A tryptophan on the target, the bacterial UPF0225 protein NIES30_14105, lay beside a tyrosine where the tail of a 65-residue helical minibinder came to rest. All structures and binding effects described here came from computational prediction, with none measured at the bench.

Target sequence: MGIGATDGCPCGSGESFGGCCQPYLRGKVGAPTAEALMRSRYTAYHQGNIDYLIATHHPTQRYGGQRAAIGQSVAATTWLGLRVIATEAGQVADSKGIVEFIAYYADPRPGQVHERSRFVRQKQRWFYLDGDALPPVEPKRSDPCWCGSGQKYKACHGR

Starting binder: GARETIRELEYFYYNIEPGEIAPEDAGKIVERLRRLVKTSRMTKRQREYANYLLRLILIKFYAFF

The predicted pose of the binder on its target:
């Protein structure tokens, strides 16, 4: 991996990598909630961990050529940050969950994936099922930047 | 030609949503479009734009978490 356990987690939780997504990516323990799974999948995308992305994609949604397609997307994309907007259910006792998020990428201009994603838990494991694309949300210039720097958007990624 | 290839890229990106076709079919289209960009005679500007559209397509159809 390109980051150490004490580095900030790419998913933007504010936790260290080792205290956040790393245990899930290593396969030591399954993500306990839909949000934890979603954050770990974002981090897997950021790190190019295609095996994790396929393994956590619900079996009914997997398809031929998926590895190559995800690999091309990973190779083409630089992920800059993640903001979780809302969750609906998806807690440790639930079997279904929804996570709404915005993931930011750059190339050559800032872009975003805004999605409301559905998750299901089966046999004590959470899986990404599918999701609905939502319209882009442009940060206001004076909003805190989505990267977590503490700077206003206009002074950070909105320059 | 280059112009036709770029029109195909634009059509796919702007008019097809991930839920409207099976992922396998989207993958076949993406692979064909990549080959067309690779083999089409293009100016530097056209190639930059075509590669940009390919990147947007890959994100739109395959970046989910």
């Amino acid at each position: 991996m390109g980051i150490g356990a004490t580095d900030g987690c790419p998913c933007g939780s504010g936790e260290s990598f080792g205290g956040c997504c790393q245990p899930y990516l290593r396969g030591k323990v399954g993500a306990p909630t839909a949000e934890a799974l979603m954050r770990s999948r974002y981090t897997a995308y950021h790190q190019g961990n295609i095996d994790y992305l396929i393994a956590t994609h619900h079996p009914t949604q997997r398809y031929g050529g998926q590895r190559a397609a995800i690999g091309q997307s990973v190779a083409a994309t630089t992920w800059l940050g993640l903001r979780v907007i809302a969750t609906e259910a998806g807690q440790v006792a639930d079997s279904k969950g929804i996570v709404e998020f915005i993931a930011y990428y750059a190339d050559p201009r800032p872009g975003q994936v805004h999605e409301r994603s559905r998750f299901v838990r089966q046999k004590q494991r959470w899986f990404y099922l599918d999701g609905d694309a939502l319209p882009p949300v442009e940060p206001k210039r004076s909003d805190p930047c989505w990267c977590g720097s503490g700077q206003k958007y206009k002074a950070c990624h909105g320059r | 030609g280059a112009r036709e290839t770029i029109r195909e890229l634009e059509y796919f990106y702007y008019n097809i949503e991930p839920g409207e076709i099976a992922p396998e079919d989207a993958g076949k289209i993406v692979e064909r479009l990549r080959r067309l960009v690779k083999t089409s005679r293009m100016t530097k500007r056209q190639r930059e734009y075509a590669n940009y559209l390919l990147r947007l397509i890959l994100i739109k159809f395959y970046a989910f978490f």

That tryptophan, W79, joined target residues M38, R41, Y42, Y45, F101 and A103 around the binder's last residue, F65. The binder's third helix lay against target residues including Q72, S73, T77 and Y105, while its second helix reached target Y63 and Q72. Each trial made one edit to the running best binder and was judged against it.

Trial 1 made the edit F64L in the binder's tail, where phenylalanine had rested against target E115 and Y128 and hydrogen-bonded through the backbone to target R41. The predicted effect was negative, and F64 stayed. The leucine variant could not be placed reliably, so its contacts offered no explanation.

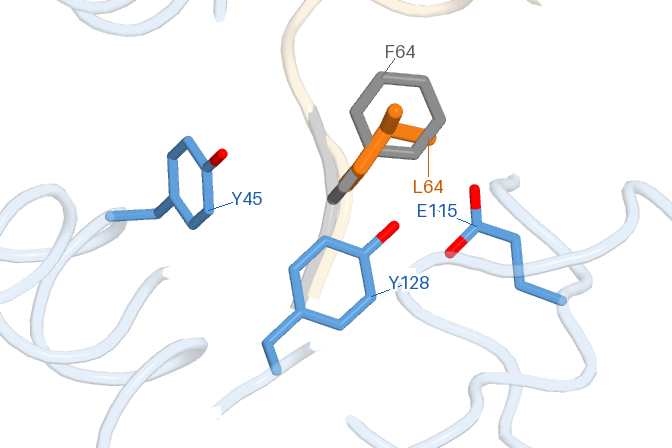
F64L near target Y45, E115 and Y128, with the old side chain gray, the new one orange and target residues blue. Dashes in these pictures mark polar contacts in a single prediction; the discussion ignores those that don't recur across predictions.

Trial 2, G27W, replaced a second-helix glycine that had no consistent contact with the target. The modelled interface improved, and the edit was kept. Tryptophan lay against target A68, A69 and Q72, probably because the small alanines left a shallow nonpolar surface that a broad ring could cover.

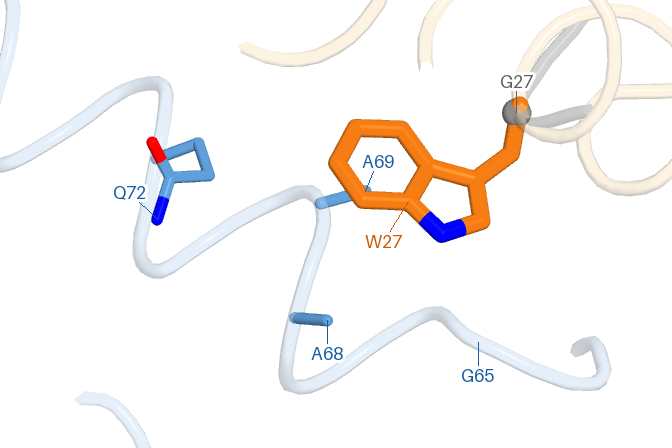
G27W beside target G65, A68, A69 and Q72.

In trial 3, W27Y exchanged that ring on target A68, A69 and Q72 for tyrosine. This was predicted to weaken binding greatly, so W27 remained. Tyrosine touched target G65, A68 and A69 but missed Q72, which gained a hydrogen bond from binder E31, while binder Y62 lost contact with target Y63. A smaller ring with a polar hydroxyl may have covered the patch poorly.

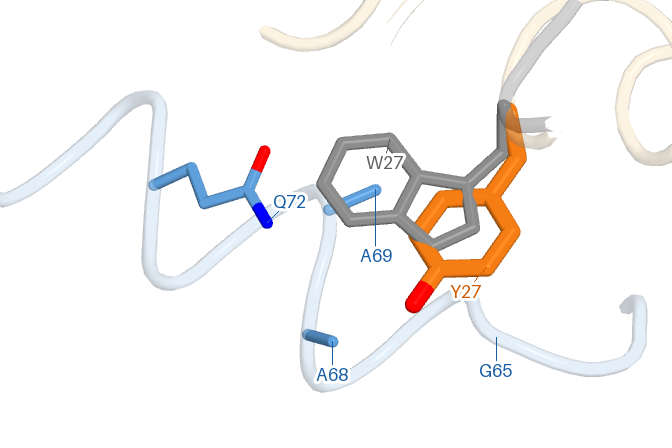
W27Y with target G65, A68, A69 and Q72.

Trial 4 tested F64K, again replacing the phenylalanine that lay against target E115 and Y128. The variant was expected to be a stronger binder and became the running best. Lysine kept the backbone hydrogen bond to target R41 and the contact with Y128, and formed a salt bridge with E115. Its carbon chain and positive tip probably suited these aromatic and acidic neighbours. Elsewhere, binder W27 reached target G65, and binder L58 lost a backbone hydrogen bond to target S73.

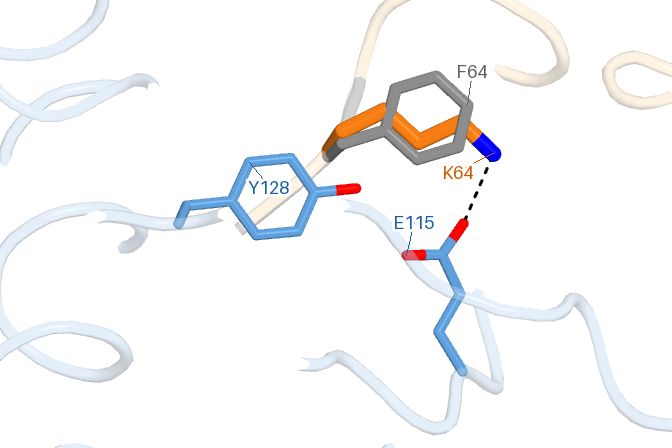
F64K next to target E115 and Y128.

Trial 5, L56F, enlarged a third-helix leucine that only grazed target Y105. Predicted binding was essentially unchanged, and leucine stayed. Phenylalanine did reach target Y105 and D107, but laying a nonpolar ring against a charged aspartate may have offered little net benefit.

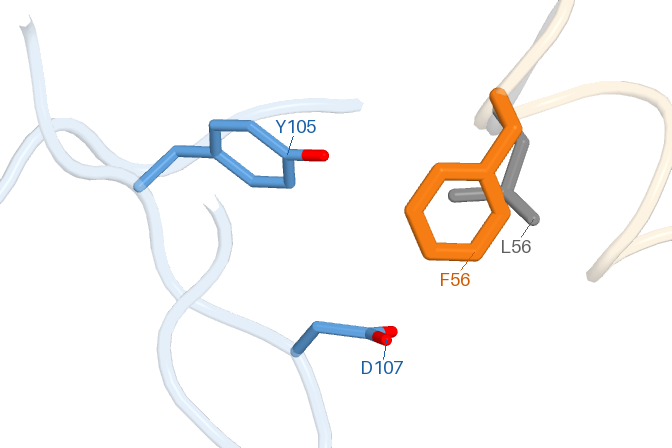
L56F near target Y105 and D107.

Trial 6 introduced L58H on the same helix, where leucine leaned on target Q72 and S73. The edit was predicted to destabilize the complex and was dropped. Histidine retained both contacts and restored the backbone hydrogen bond to S73, but binder E24 and W27 lost touch with target G64 and G65, respectively. The polar ring perhaps fitted less well and shifted the neighbouring helix.

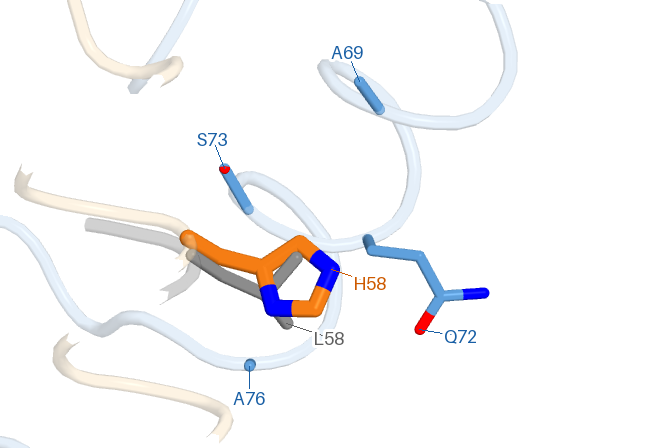
L58H among target A69, Q72, S73 and A76.

With L58Q, trial 7 replaced the same leucine on target Q72 and S73 with a flexible amide. The modelled interface deteriorated, leaving L58 in place. Glutamine kept those contacts and added hydrogen bonds to target S73 and the backbone of A69, while the same second-helix contacts vanished as with histidine. Polar groups must shed water to bond at an interface, and these bonds may not have repaid that cost.

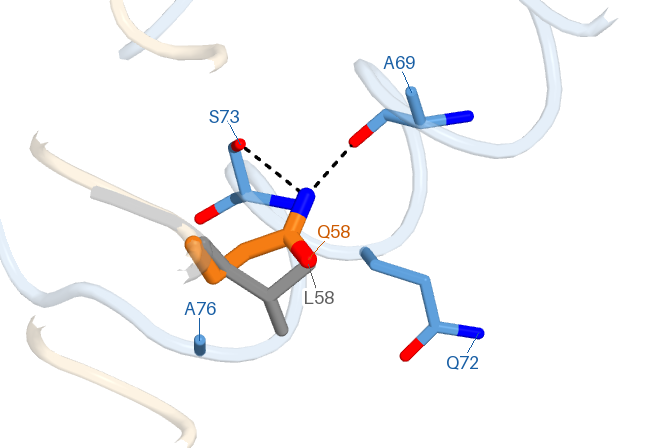
L58Q beside target A69, Q72, S73 and A76.

Trial 8, I59W, altered the third-helix isoleucine seated against target T77 and Y105. The predicted effect was strongly negative, and the edit was discarded. No dependable binding arrangement emerged, so crowding by the much larger tryptophan was only a plausible guess.

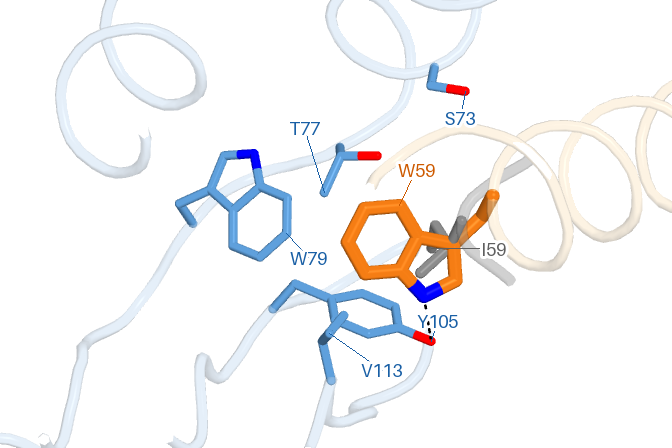
I59W with target S73, T77, W79, Y105 and V113.

In trial 9, A63Y replaced the tail alanine that touched target Y45 and W79. The variant was expected to be a much weaker binder, so alanine remained. The new tyrosine kept those neighbours and reached target S73 and T77, hydrogen-bonding to T77 and the S73 backbone, while binder W27 lost target G65. Its bulk probably strained the fit more than the new bonds helped.

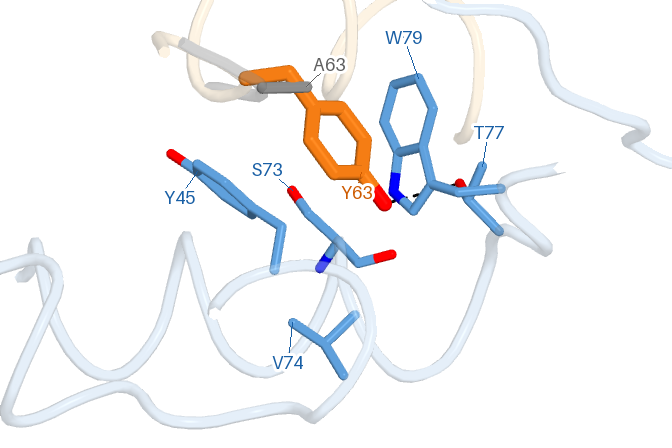
A63Y among target Y45, S73, V74, T77 and W79.

Trial 10 made R34L in the second helix. This arginine had hydrogen-bonded to target Q72 in the starting design but merely rested against it in the running best. The edit was predicted to strengthen binding and was carried forward. Leucine still touched Q72, binder L56 settled against target Y105, and binder L58 regained its backbone hydrogen bond to target S73. A compact, uncharged side chain may have supplied similar packing while letting the third helix sit better.

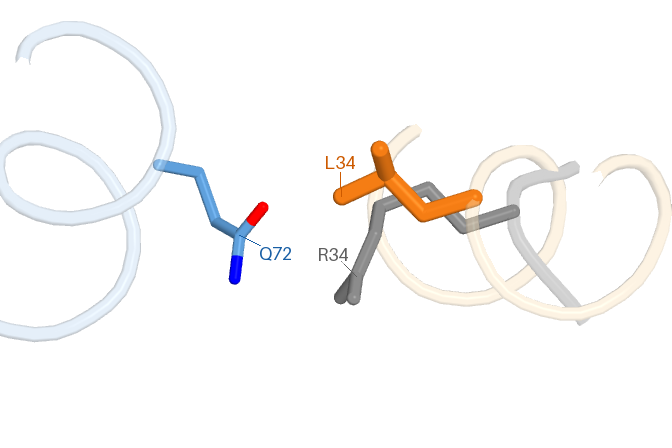
R34L next to target Q72.

Trial 11, L58A, shortened the leucine that now both touched target Q72 and S73 and made that backbone bond. The predicted effect was negative, and leucine was retained. Alanine still touched both residues but lost the bond, although binder K64 gained a backbone hydrogen bond to target Y45. Together with histidine and glutamine, this suggested that position 58 needed both bulk and nonpolar character.

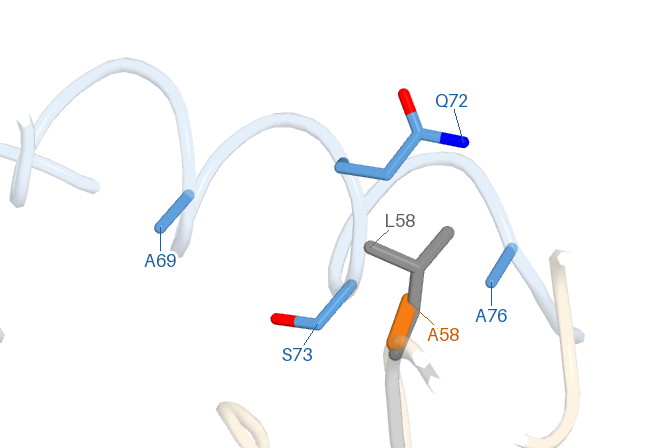
L58A near target A69, Q72, S73 and A76.

Trial 12 tried A63M, putting a flexible chain where alanine met target Y45 and W79. The modelled interface deteriorated, and the edit was set aside. Methionine additionally reached target S73, and binder K64 bonded through the backbone to target Y45. However, binder L56 left target Y105 and binder L58 lost its bond to S73, as though the extra volume had nudged the third helix.

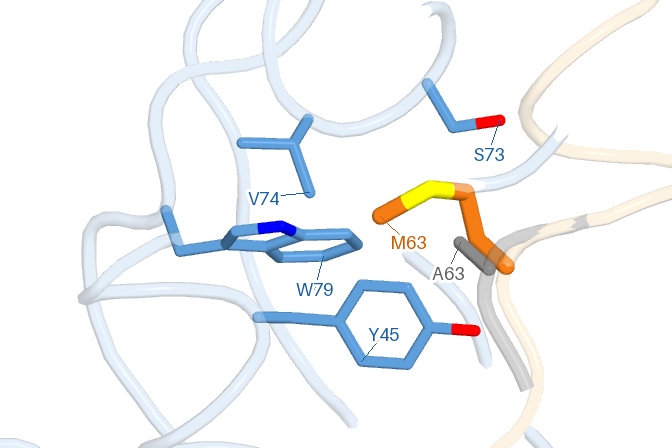
A63M with target Y45, S73, V74 and W79.

In trial 13, W27F replaced the tryptophan spanning target G65, A68, A69 and Q72. This was predicted to weaken binding, so W27 stayed. Phenylalanine held all of these but G65, and binder Y52 picked up target R109. Since phenylalanine lacks tyrosine's hydroxyl and still fell short, ring size itself seemed to matter.

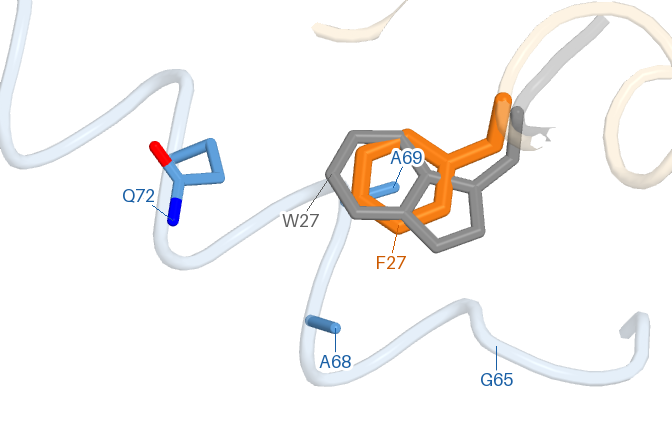
W27F beside target G65, A68, A69 and Q72.

Trial 14, I16Y, changed a binder loop residue with no lasting target contact. The predicted effect was neutral, and isoleucine stayed. Tyrosine did not engage the target either, presumably because this loop lay too far from the interface.

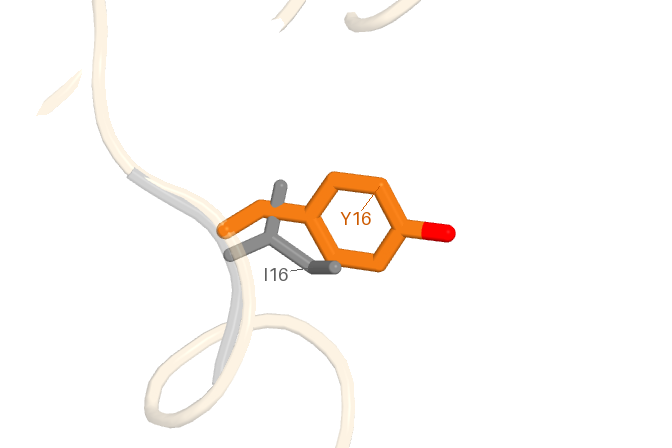
I16Y, with no target residue near enough to draw.

Trial 15 applied R55L to the third helix, where arginine touched target A76 and formed a salt bridge with target D107. The modelled interface was about as good as before, and R55 remained. Leucine lay against target A76, T77, Y105 and D107, while binder L56 lost Y105 and binder L58 lost its bond to target S73. Broader packing may have roughly offset these losses and the missing salt bridge.

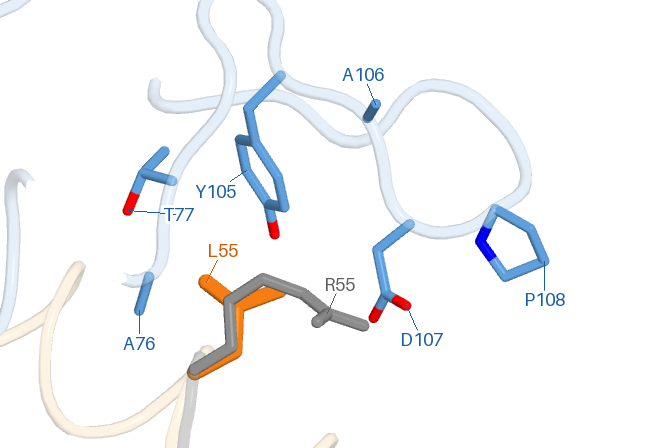
R55L among target A76, T77, Y105, A106, D107 and P108.

Trial 16, A63L, put a branched side chain in place of the alanine against target Y45 and W79. It was predicted to destabilize the complex severely and was not kept. Leucine added contacts with target S73 and T77, and binder K64 gained the backbone bond to target Y45. Meanwhile binder L56 and I59 lost target Y105 and T77, respectively, and binder L58 lost its bond to S73. Like tyrosine and methionine, leucine was probably too large here, though methionine's flexibility may have softened its penalty.

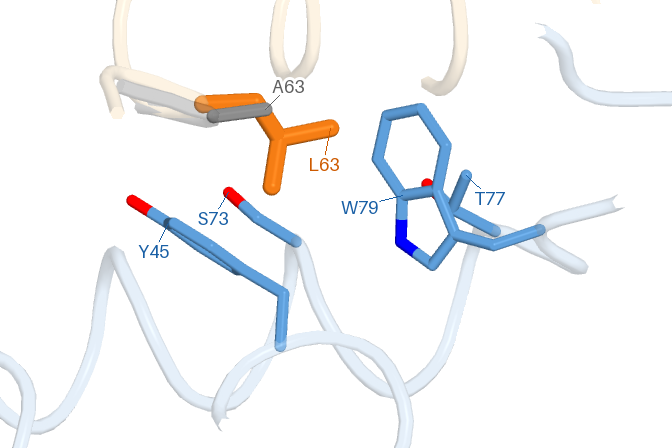
A63L near target Y45, S73, T77 and W79.

The best design overall carried G27W, F64K and R34L. It had a confidently modelled interface and was expected to be a much stronger binder than the start.

Final binder: GARETIRELEYFYYNIEPGEIAPEDAWKIVERLLRLVKTSRMTKRQREYANYLLRLILIKFYAKF

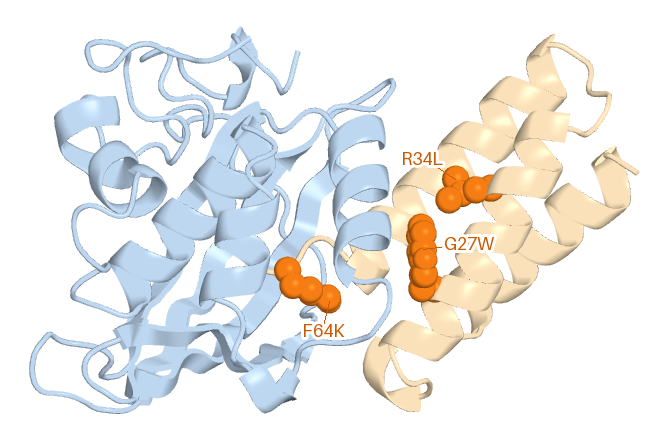
The whole final complex, with the target pale blue, the binder pale orange and the side chains that differ from the start as orange spheres.

For this target, the predictions favored a binder with a broad tryptophan ring at 27 over target G65, A68, A69 and Q72, a lysine at 64 beside target E115 and Y128, and leucines at 34 and 58 against target Q72. Binder F65 filled the largely aromatic pocket by target W79, and binder P23, E24 and Y62 gathered around target Y63, though none of these was varied. Binder position 55 accepted either arginine's salt bridge or leucine's packing, and aromatic edits at 16 and 56 added nothing.

The predictions also favored keeping a small alanine at binder position 63 and isoleucine over tryptophan at 59. They argued against smaller rings at 27, polar or shortened side chains at 58, leucine at 64 and any of the bulkier residues tried at 63, even where such edits brought new contacts or hydrogen bonds.